Nanobody variants against a RelE/StbE family toxin

The surface our binder covers is made of a strand near the start of the target chain and the two helices that follow it, with hydrophobic side chains lying among polar and charged ones. It belongs to a bacterial mRNA interferase toxin of the RelE/StbE family, part of a type II toxin-antitoxin system. The binder is a nanobody of 117 residues.

Here is the target: MFQLYTTPTFERKLKTFLKRHPELKEEVKKKLNFLITNPFSSQLRVHKLSGKLRNEWALWLTYEYRILFLIESNKIFLTNIGSHDEIY

And here is the starting nanobody: EVQLVESGGGLVQPGGSLTLSCAASGFTFSRSSMAWYRQAPGKKRELVAFIMRVGLKMYMDSVKGRFTISRDNAKNSVYLQMNSLRAEDTAVYYCAAVGPFSPNVSWGQGTLVTVSS

Here is the predicted structure of the unmutated complex.
């Protein structure tokens, strides 16, 4: 079981995201719950990032939206949320 | 210095309810995410509920619908309302504070919840 951390950037972007997309609030909760249980579950469609984000992973929230995170040992750090264009 | 003091644990029968409280001091409470973890004898500590400073709440699957996390920034406190308690909920419950960019999770001393006939 993983310990969960957030960053100031993630929490600010999450607030804005949920204001703009209130219908996705339950999907966000669902995906974060899968993440802390098994970050590499196929339901998350997780992939490792490259380039300047090469230490980060992305999970699919929806076709358009992603949540970015880091994993170190048993700790998960939520770093970003947004559309593909906003993140990459 | 960060201090977290849990209270409200006790013995309760299956189906019963308890409210756990955690009083916090020594940091800017409103800027921290807060969590409840629990540890049963011989088990690893596990996340029970998490509340982000923006108000988003998360729960482990086995407690969804039965437990509610909440916070009161004016009282520097976080709460766990536990309803429909089961024997498998027996554990020491720990309050945790997660600050921005802090590598440390601050822990309280824990409060024991025993669910038994």

Every structure and every verdict on binding is a prediction from a modelled interface, not a measurement. Residues are numbered sequentially along each chain, without an antibody numbering scheme.

Let's get our bearings. The nanobody's CDR2 lies across the strand and helices, reaching target residues such as Leu4, Leu14 and Leu32. The target's Glu11, on the first helix, makes hydrogen bonds with the CDR2 backbone and with Ser33 of CDR1. In CDR3, Val98 and Val105 rest against the target's Tyr5. Each variant is made from the best design so far, which I'll call the current lead, and is compared with it.

We begin with V98R, in CDR3, and predicted affinity is lower. Valine sits against the ring of the target's Tyr5. With the longer, positively charged arginine, the model cannot place this nanobody reliably, so we have no trustworthy new contacts to explain the result. The starting design remains the current lead.

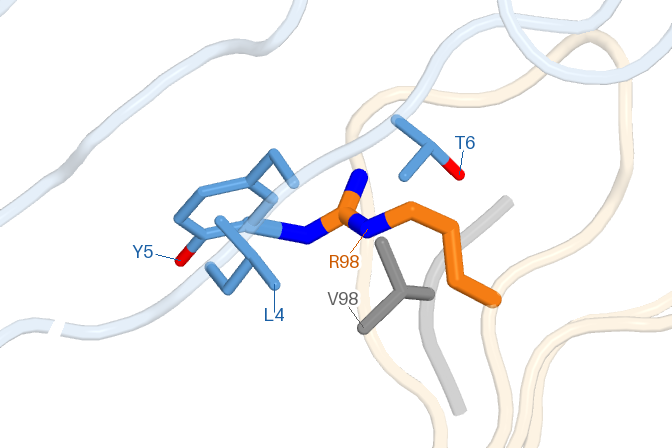
V98R near the target's Leu4, Tyr5 and Thr6, with the old side chain in gray, the new one in orange and target residues in blue. These views use one predicted model apiece and draw its polar contacts as dashes; the text goes by what most predictions agree on, which may be fewer bonds.

R53S, in CDR2, ranks better. The arginine lies against the target's Glu11 and hydrogen bonds to it through the backbone, but shows no salt bridge despite the opposite charges. Serine keeps the backbone bond and adds one from its hydroxyl. Farther off, the target's Asn33 trades a hydrogen bond with the binder's Asp61 for one with the backbone of Tyr59, and gains contact with Met58. A reasonable inference is that a small, uncharged residue fits more comfortably beside Glu11. We carry R53S forward.

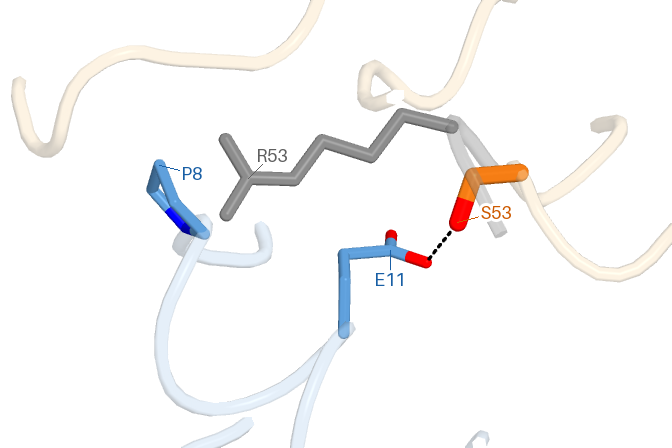
R53S with the target's Pro8 and Glu11.

With M58L, also in CDR2, the modelled interaction gets much stronger. Methionine touches the target's Leu4, Leu32 and Asn33. Leucine gives up Leu4 and picks up Lys29, so all its partners lie on the second helix. Both side chains are hydrophobic, but leucine is branched and less flexible, and it may match this helical face better while losing less freedom on binding. M58L joins the current lead.

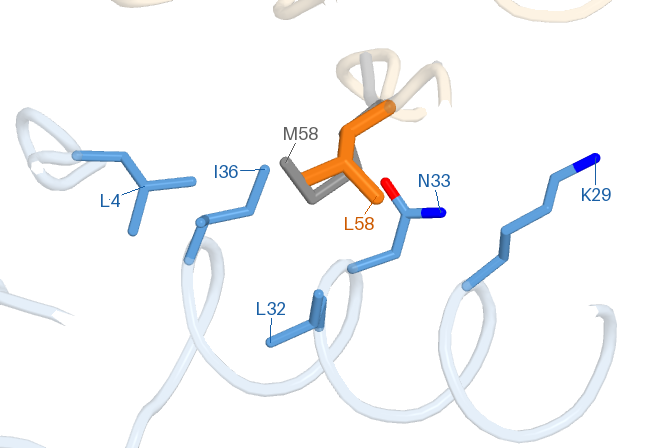
M58L among the target's Leu4, Lys29, Leu32, Asn33 and Ile36.

Next door, Y59M leaves predicted affinity about where it was. The backbone hydrogen bond from this position to the target's Asn33 fades to a glancing contact, and the binder's Leu58 loses touch with Asn33. Meanwhile, the binder's Met52 meets the target's Leu14, and the binder's Met60 meets the target's Ile36. These gains and losses may simply cancel. The current lead keeps its tyrosine.

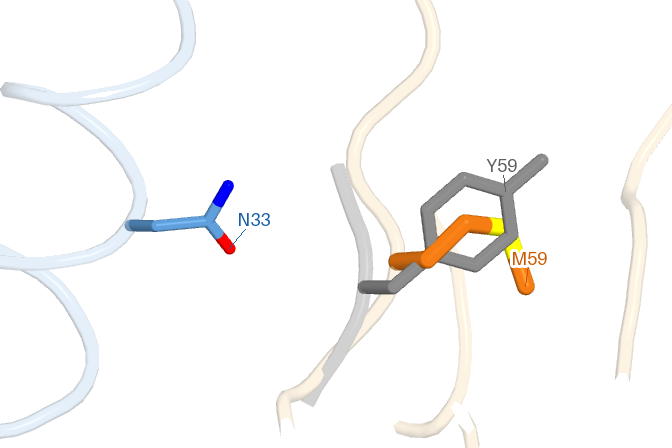
Y59M beside the target's Asn33.

Over in CDR1, S33D ranks far worse. Serine makes a hydrogen bond to the target's Glu11, whereas the aspartate variant yields no dependable bound arrangement. We can only infer the cause, but replacing a hydrogen bond donor with a negative charge next to a glutamate is unfavorable chemistry. Ser33 stays.

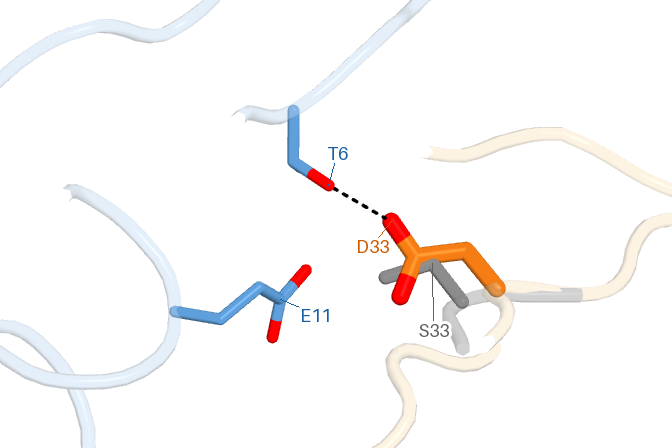
S33D with the target's Thr6 and Glu11.

The pair S33L + Y59N is much less likely to bind, by the model. Leucine has no hydroxyl to offer and only grazes the target's Thr6 and Glu11, while position 59 loses its backbone bond to the target's Asn33. Elsewhere, the binder's Tyr37, Glu46 and Phe50 lose interactions with the target's Leu4, Met1 and Thr6, respectively. New contacts from the binder's Asp61 and Pro103 evidently do not compensate. The missing serine is a plausible cause, but two mutations arrive together and we cannot divide the blame. Neither is kept.

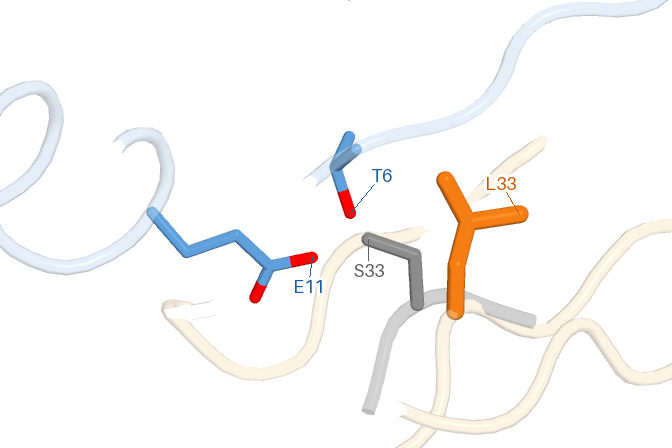
S33L, one mutation of the pair, with the target's Thr6 and Glu11.

Back in CDR2, S53D is predicted to be harmful. Serine's hydroxyl bonds to the target's Glu11. Aspartate still lies against that glutamate, but loses the side-chain bond and brings its own negative charge close. Repulsion between the carboxylates is the likely explanation, and we stay with serine.

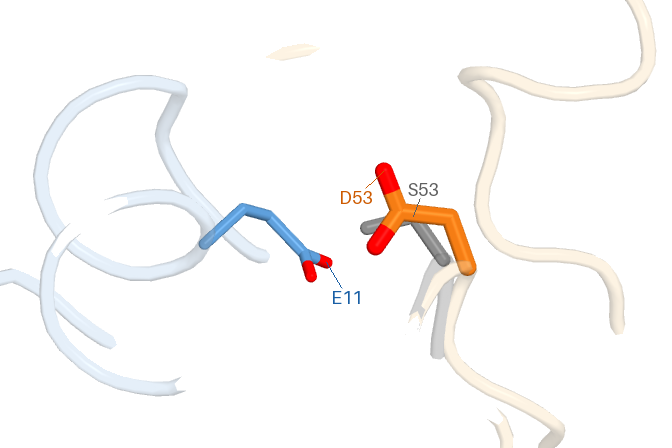
S53D next to the target's Glu11.

Now take Y59M + V105L, for which predicted affinity is higher. In CDR3, Val105 touches the target's Tyr5. Leucine keeps that contact, extends to the target's Gln3 and gains a backbone hydrogen bond to Tyr5. Met59 this time preserves the backbone bond to the target's Asn33. The extra packing from the binder's Met52 and Met60 reappears, and its Ser33 gains a hydrogen bond to the target's Thr6. Since Y59M alone makes little difference to the same parent, the benefit probably comes from V105L, by itself or in concert with Met59, perhaps because leucine seats CDR3 better along the strand. Both mutations enter the current lead.

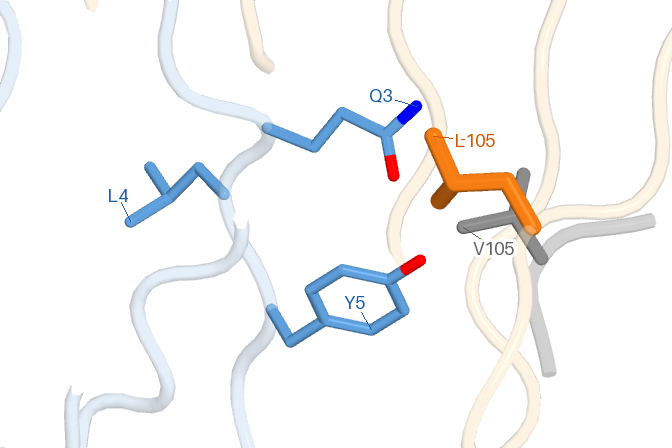
V105L along the target's Gln3, Leu4 and Tyr5.

V54R makes the modelled interaction much weaker. This CDR2 valine lies against Glu11 and Lys15 on the target's first helix, with its backbone bonded to Glu11. With arginine, the model does not settle on a convincing complex. A long, positive side chain may be hard to accommodate so near Lys15, though there are no new contacts to confirm that. We keep the valine.

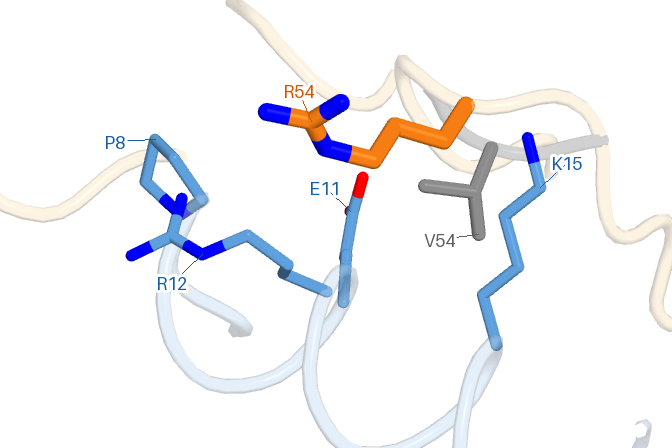
V54R with the target's Pro8, Glu11, Arg12 and Lys15.

S33T adds a methyl group, and predicted affinity is far lower. Threonine makes hydrogen bonds to the target's Thr6 and Glu11, just as serine does. The only contact lost is between the binder's Pro100 and the target's Pro8, which hardly explains so large a drop. Perhaps the site has no room for a branched side chain. Notice that keeping the same hydrogen bonds does not guarantee the same ranking. The current lead is unchanged.

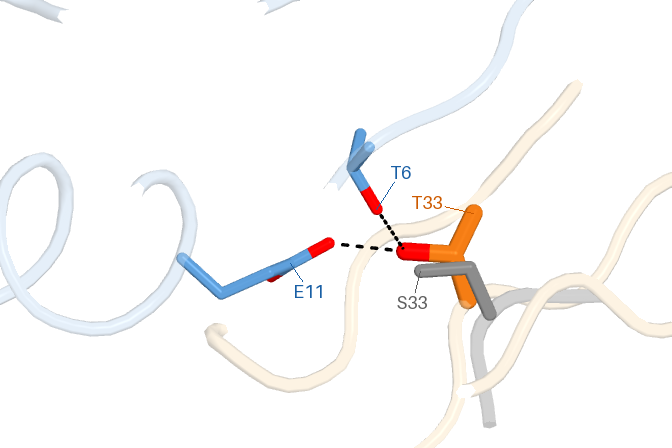
S33T beside the target's Thr6 and Glu11.

In CDR3, N104D + L105I ranks about the same as the current lead. Aspartate turns a hydrogen bond with the target's Lys75 into a salt bridge, while the binder's Pro103 loses its backbone bond to that lysine. Isoleucine still covers the target's Gln3 and Tyr5, but lacks leucine's backbone bond to Tyr5. The salt bridge may be offset by those losses, or may be worth little to begin with. The pair is set aside.

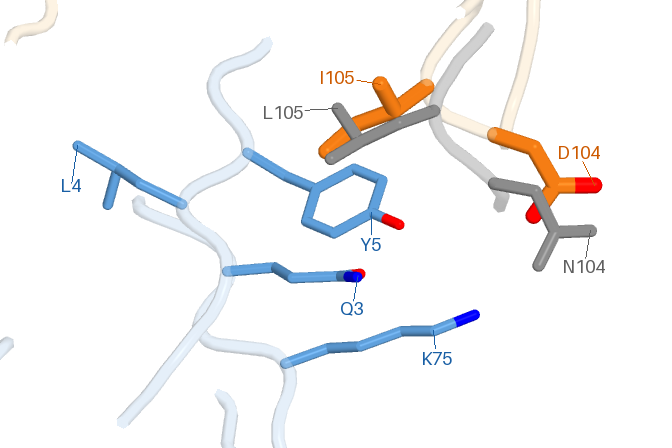
N104D + L105I with the target's Gln3, Leu4, Tyr5 and Lys75.

V98Y is predicted to be very harmful. Locally it looks attractive: tyrosine keeps valine's contact with the target's Tyr5, and both touches the target's Leu4 and hydrogen bonds to its backbone. But the binder's Pro103 and Asn104 lose their bonds to the target's Lys75, and the binder's Met59 loses its bond to the target's Asn33. The rigid ring may win its own contacts by nudging the rest of the nanobody out of position. We do not keep it.

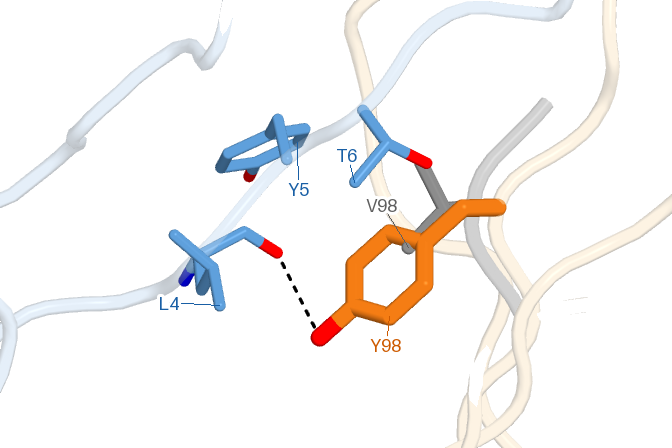
V98Y against the target's Leu4, Tyr5 and Thr6.

With V54R + P103I, the model finds binding much less likely. In the current lead, Val54 rests on the target's first helix and the backbone of Pro103 bonds to the target's Lys75. The variant has no reliable placement to compare with that. V54R alone is already very harmful in the predictions and could account for the result, so we learn little about isoleucine at 103. Both mutations are dropped.

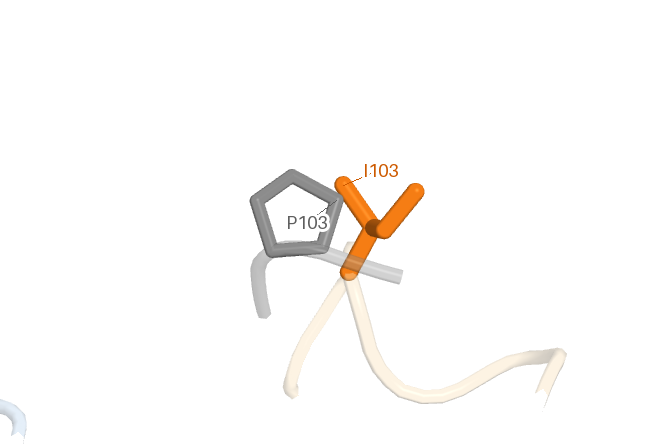
P103I, shown with the variant laid onto the earlier design's pose and no target residue near enough to draw.

F50W enlarges an aromatic ring in CDR2, and the variant ranks far worse. Like phenylalanine, tryptophan lies on the target's Leu4 and Thr6. Around it, however, the binder's Ser33 loses its bond to Thr6, and framework residue Tyr37 loses both its contact with the target's Gln3 and its bond to the Leu4 backbone. That suggests the bigger ring crowds its neighbors away from the strand. Phe50 is retained.

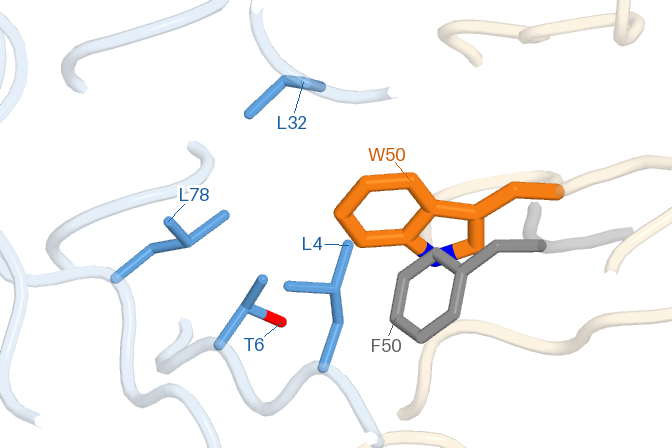
F50W among the target's Leu4, Thr6, Leu32 and Leu78.

P103Q, in CDR3, is predicted to be harmless, with no real gain. The hydrogen bond to the target's Lys75 comes from the backbone, and glutamine makes it as proline does. Its side chain also reaches the target's Phe77, but that contact apparently adds little. The current lead stands.

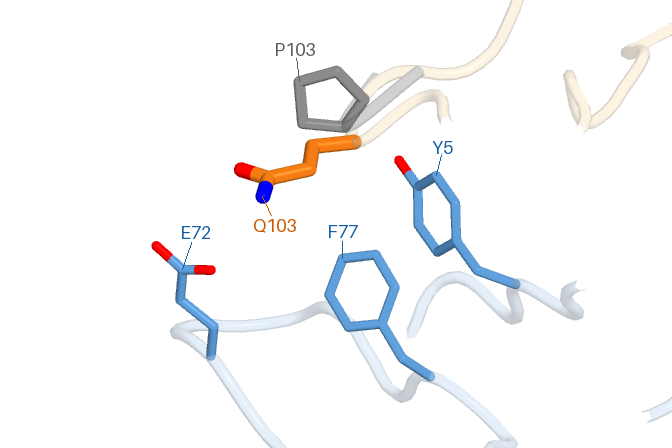
P103Q with the target's Tyr5, Glu72 and Phe77.

One position back, S102G leaves the modelled interaction about as strong as before. Serine only brushes the target's Tyr5, and glycine has no consistent contact with the target. The binder's Pro100 also comes away from the target's Pro8, at no evident cost. This serine seems to contribute little, and the mutation is not adopted.

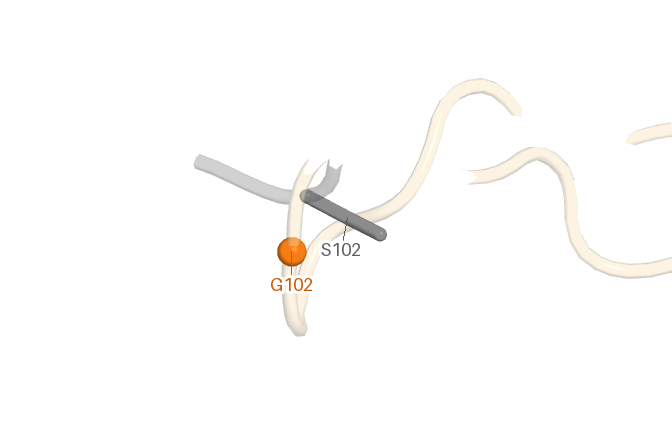
S102G, with no target residue close enough to show.

For S102T, predicted affinity is essentially unchanged. Threonine skims the target's Tyr5 as lightly as serine does, and the binder's Pro103 gains contact with the target's Phe77. The same substitution ranks far worse at position 33, so the tolerance here probably reflects a place on the fringe of the interface. We continue with Ser102.

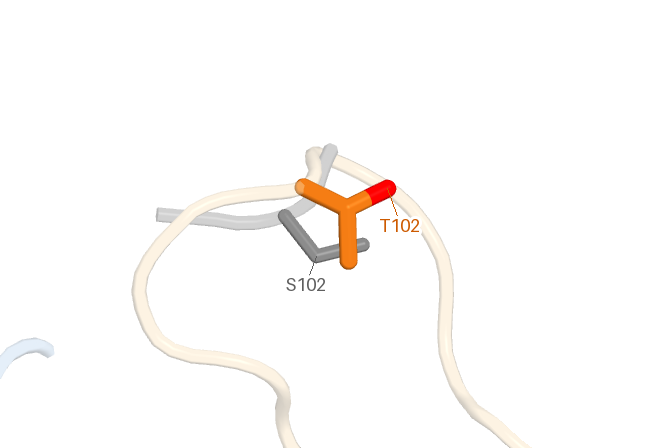
S102T, with no target residue within drawing range.

S53G + N104I is about as likely to bind as the current lead, by the model. Glycine keeps the backbone bond to the target's Glu11 but has no hydroxyl. Isoleucine gives up the bond to the target's Lys75 and makes only faint contact with its Tyr5. The backbone bonds from the binder's Pro103 and Leu105 go too, while its Asp61 gains a bond to the target's Asn33. The contacts don't explain why so much loss costs so little, though it suggests that neither original side chain is indispensable. Neither mutation is carried forward.

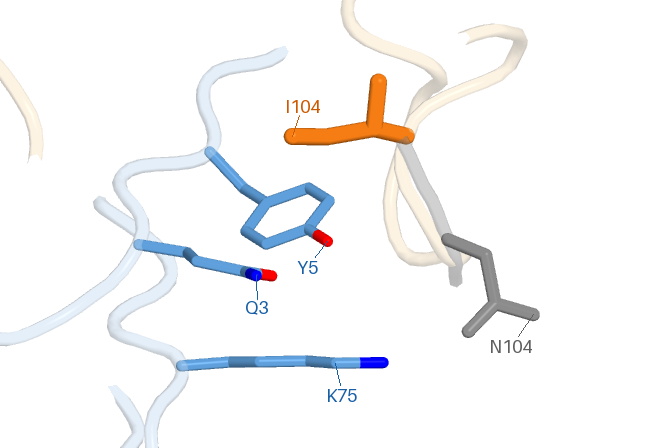
N104I, one mutation of the pair, with the target's Gln3, Tyr5 and Lys75.

V98R, made now on the current lead, ranks better. Arginine keeps valine's contact with the target's Tyr5, reaches the target's Phe77 and hydrogen bonds to the backbone of its Thr6. The binder gives up Met59's backbone bond to Asn33 and Pro100's contact with Pro8, but holds on to the target's Lys75, which the tyrosine variant lets go. Remember that this same mutation lowers predicted affinity in the starting design. The mutations gathered since then may steady the complex enough for a flexible arginine to find its partners, although we cannot tell which of them matters. V98R is kept.

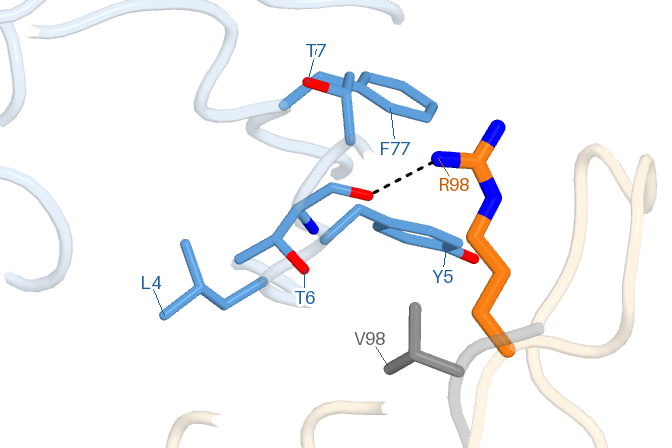
V98R with the target's Leu4, Tyr5, Thr6, Thr7 and Phe77.

That gives us the best design of the series, R53S + M58L + Y59M + V98R + V105L. It ranks far better than the start, and the model is confident in its interface.

Its sequence is: EVQLVESGGGLVQPGGSLTLSCAASGFTFSRSSMAWYRQAPGKKRELVAFIMSVGLKLMMDSVKGRFTISRDNAKNSVYLQMNSLRAEDTAVYYCAARGPFSPNLSWGQGTLVTVSS

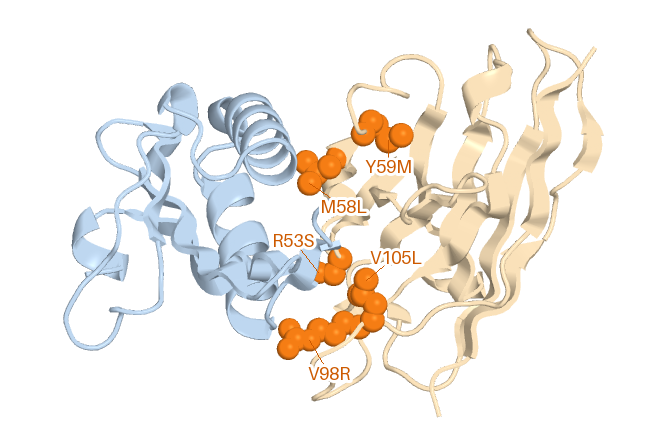
The whole final complex, with the target in pale blue, the binder in pale orange and the side chains that differ from the start as orange spheres.

So what does this target want from a binder? Around its Glu11, the predictions favor small, uncharged residues. Binder position 33 does best as serine, bonded to the target's Thr6 and Glu11, and even threonine ranks far worse. Position 53 favors serine, with glycine tolerated in the one pairing tried, and position 54 favors valine over arginine.

Across the helices and the strand, they favor hydrophobic side chains of well-matched size: phenylalanine at binder position 50 on the target's Leu4 and Thr6, leucine at 58 on Lys29 and Leu32, and probably leucine at 105 on Gln3 and Tyr5. The binder's Tyr37, Met52 and Leu56 also line the final interface, though no variant tests them. Arginine at 98 is favored for spanning the target's Tyr5, Thr6 and Phe77, but only in the improved background. Binder positions 102 to 104 accept several substitutions, and 59 takes tyrosine or methionine.

What the predictions advise against is a negative charge beside the target's Glu11, anything tried that is larger than serine at binder position 33, arginine at 54, and rings that keep or add local contacts while costing others elsewhere, as tryptophan does at 50 and tyrosine at 98.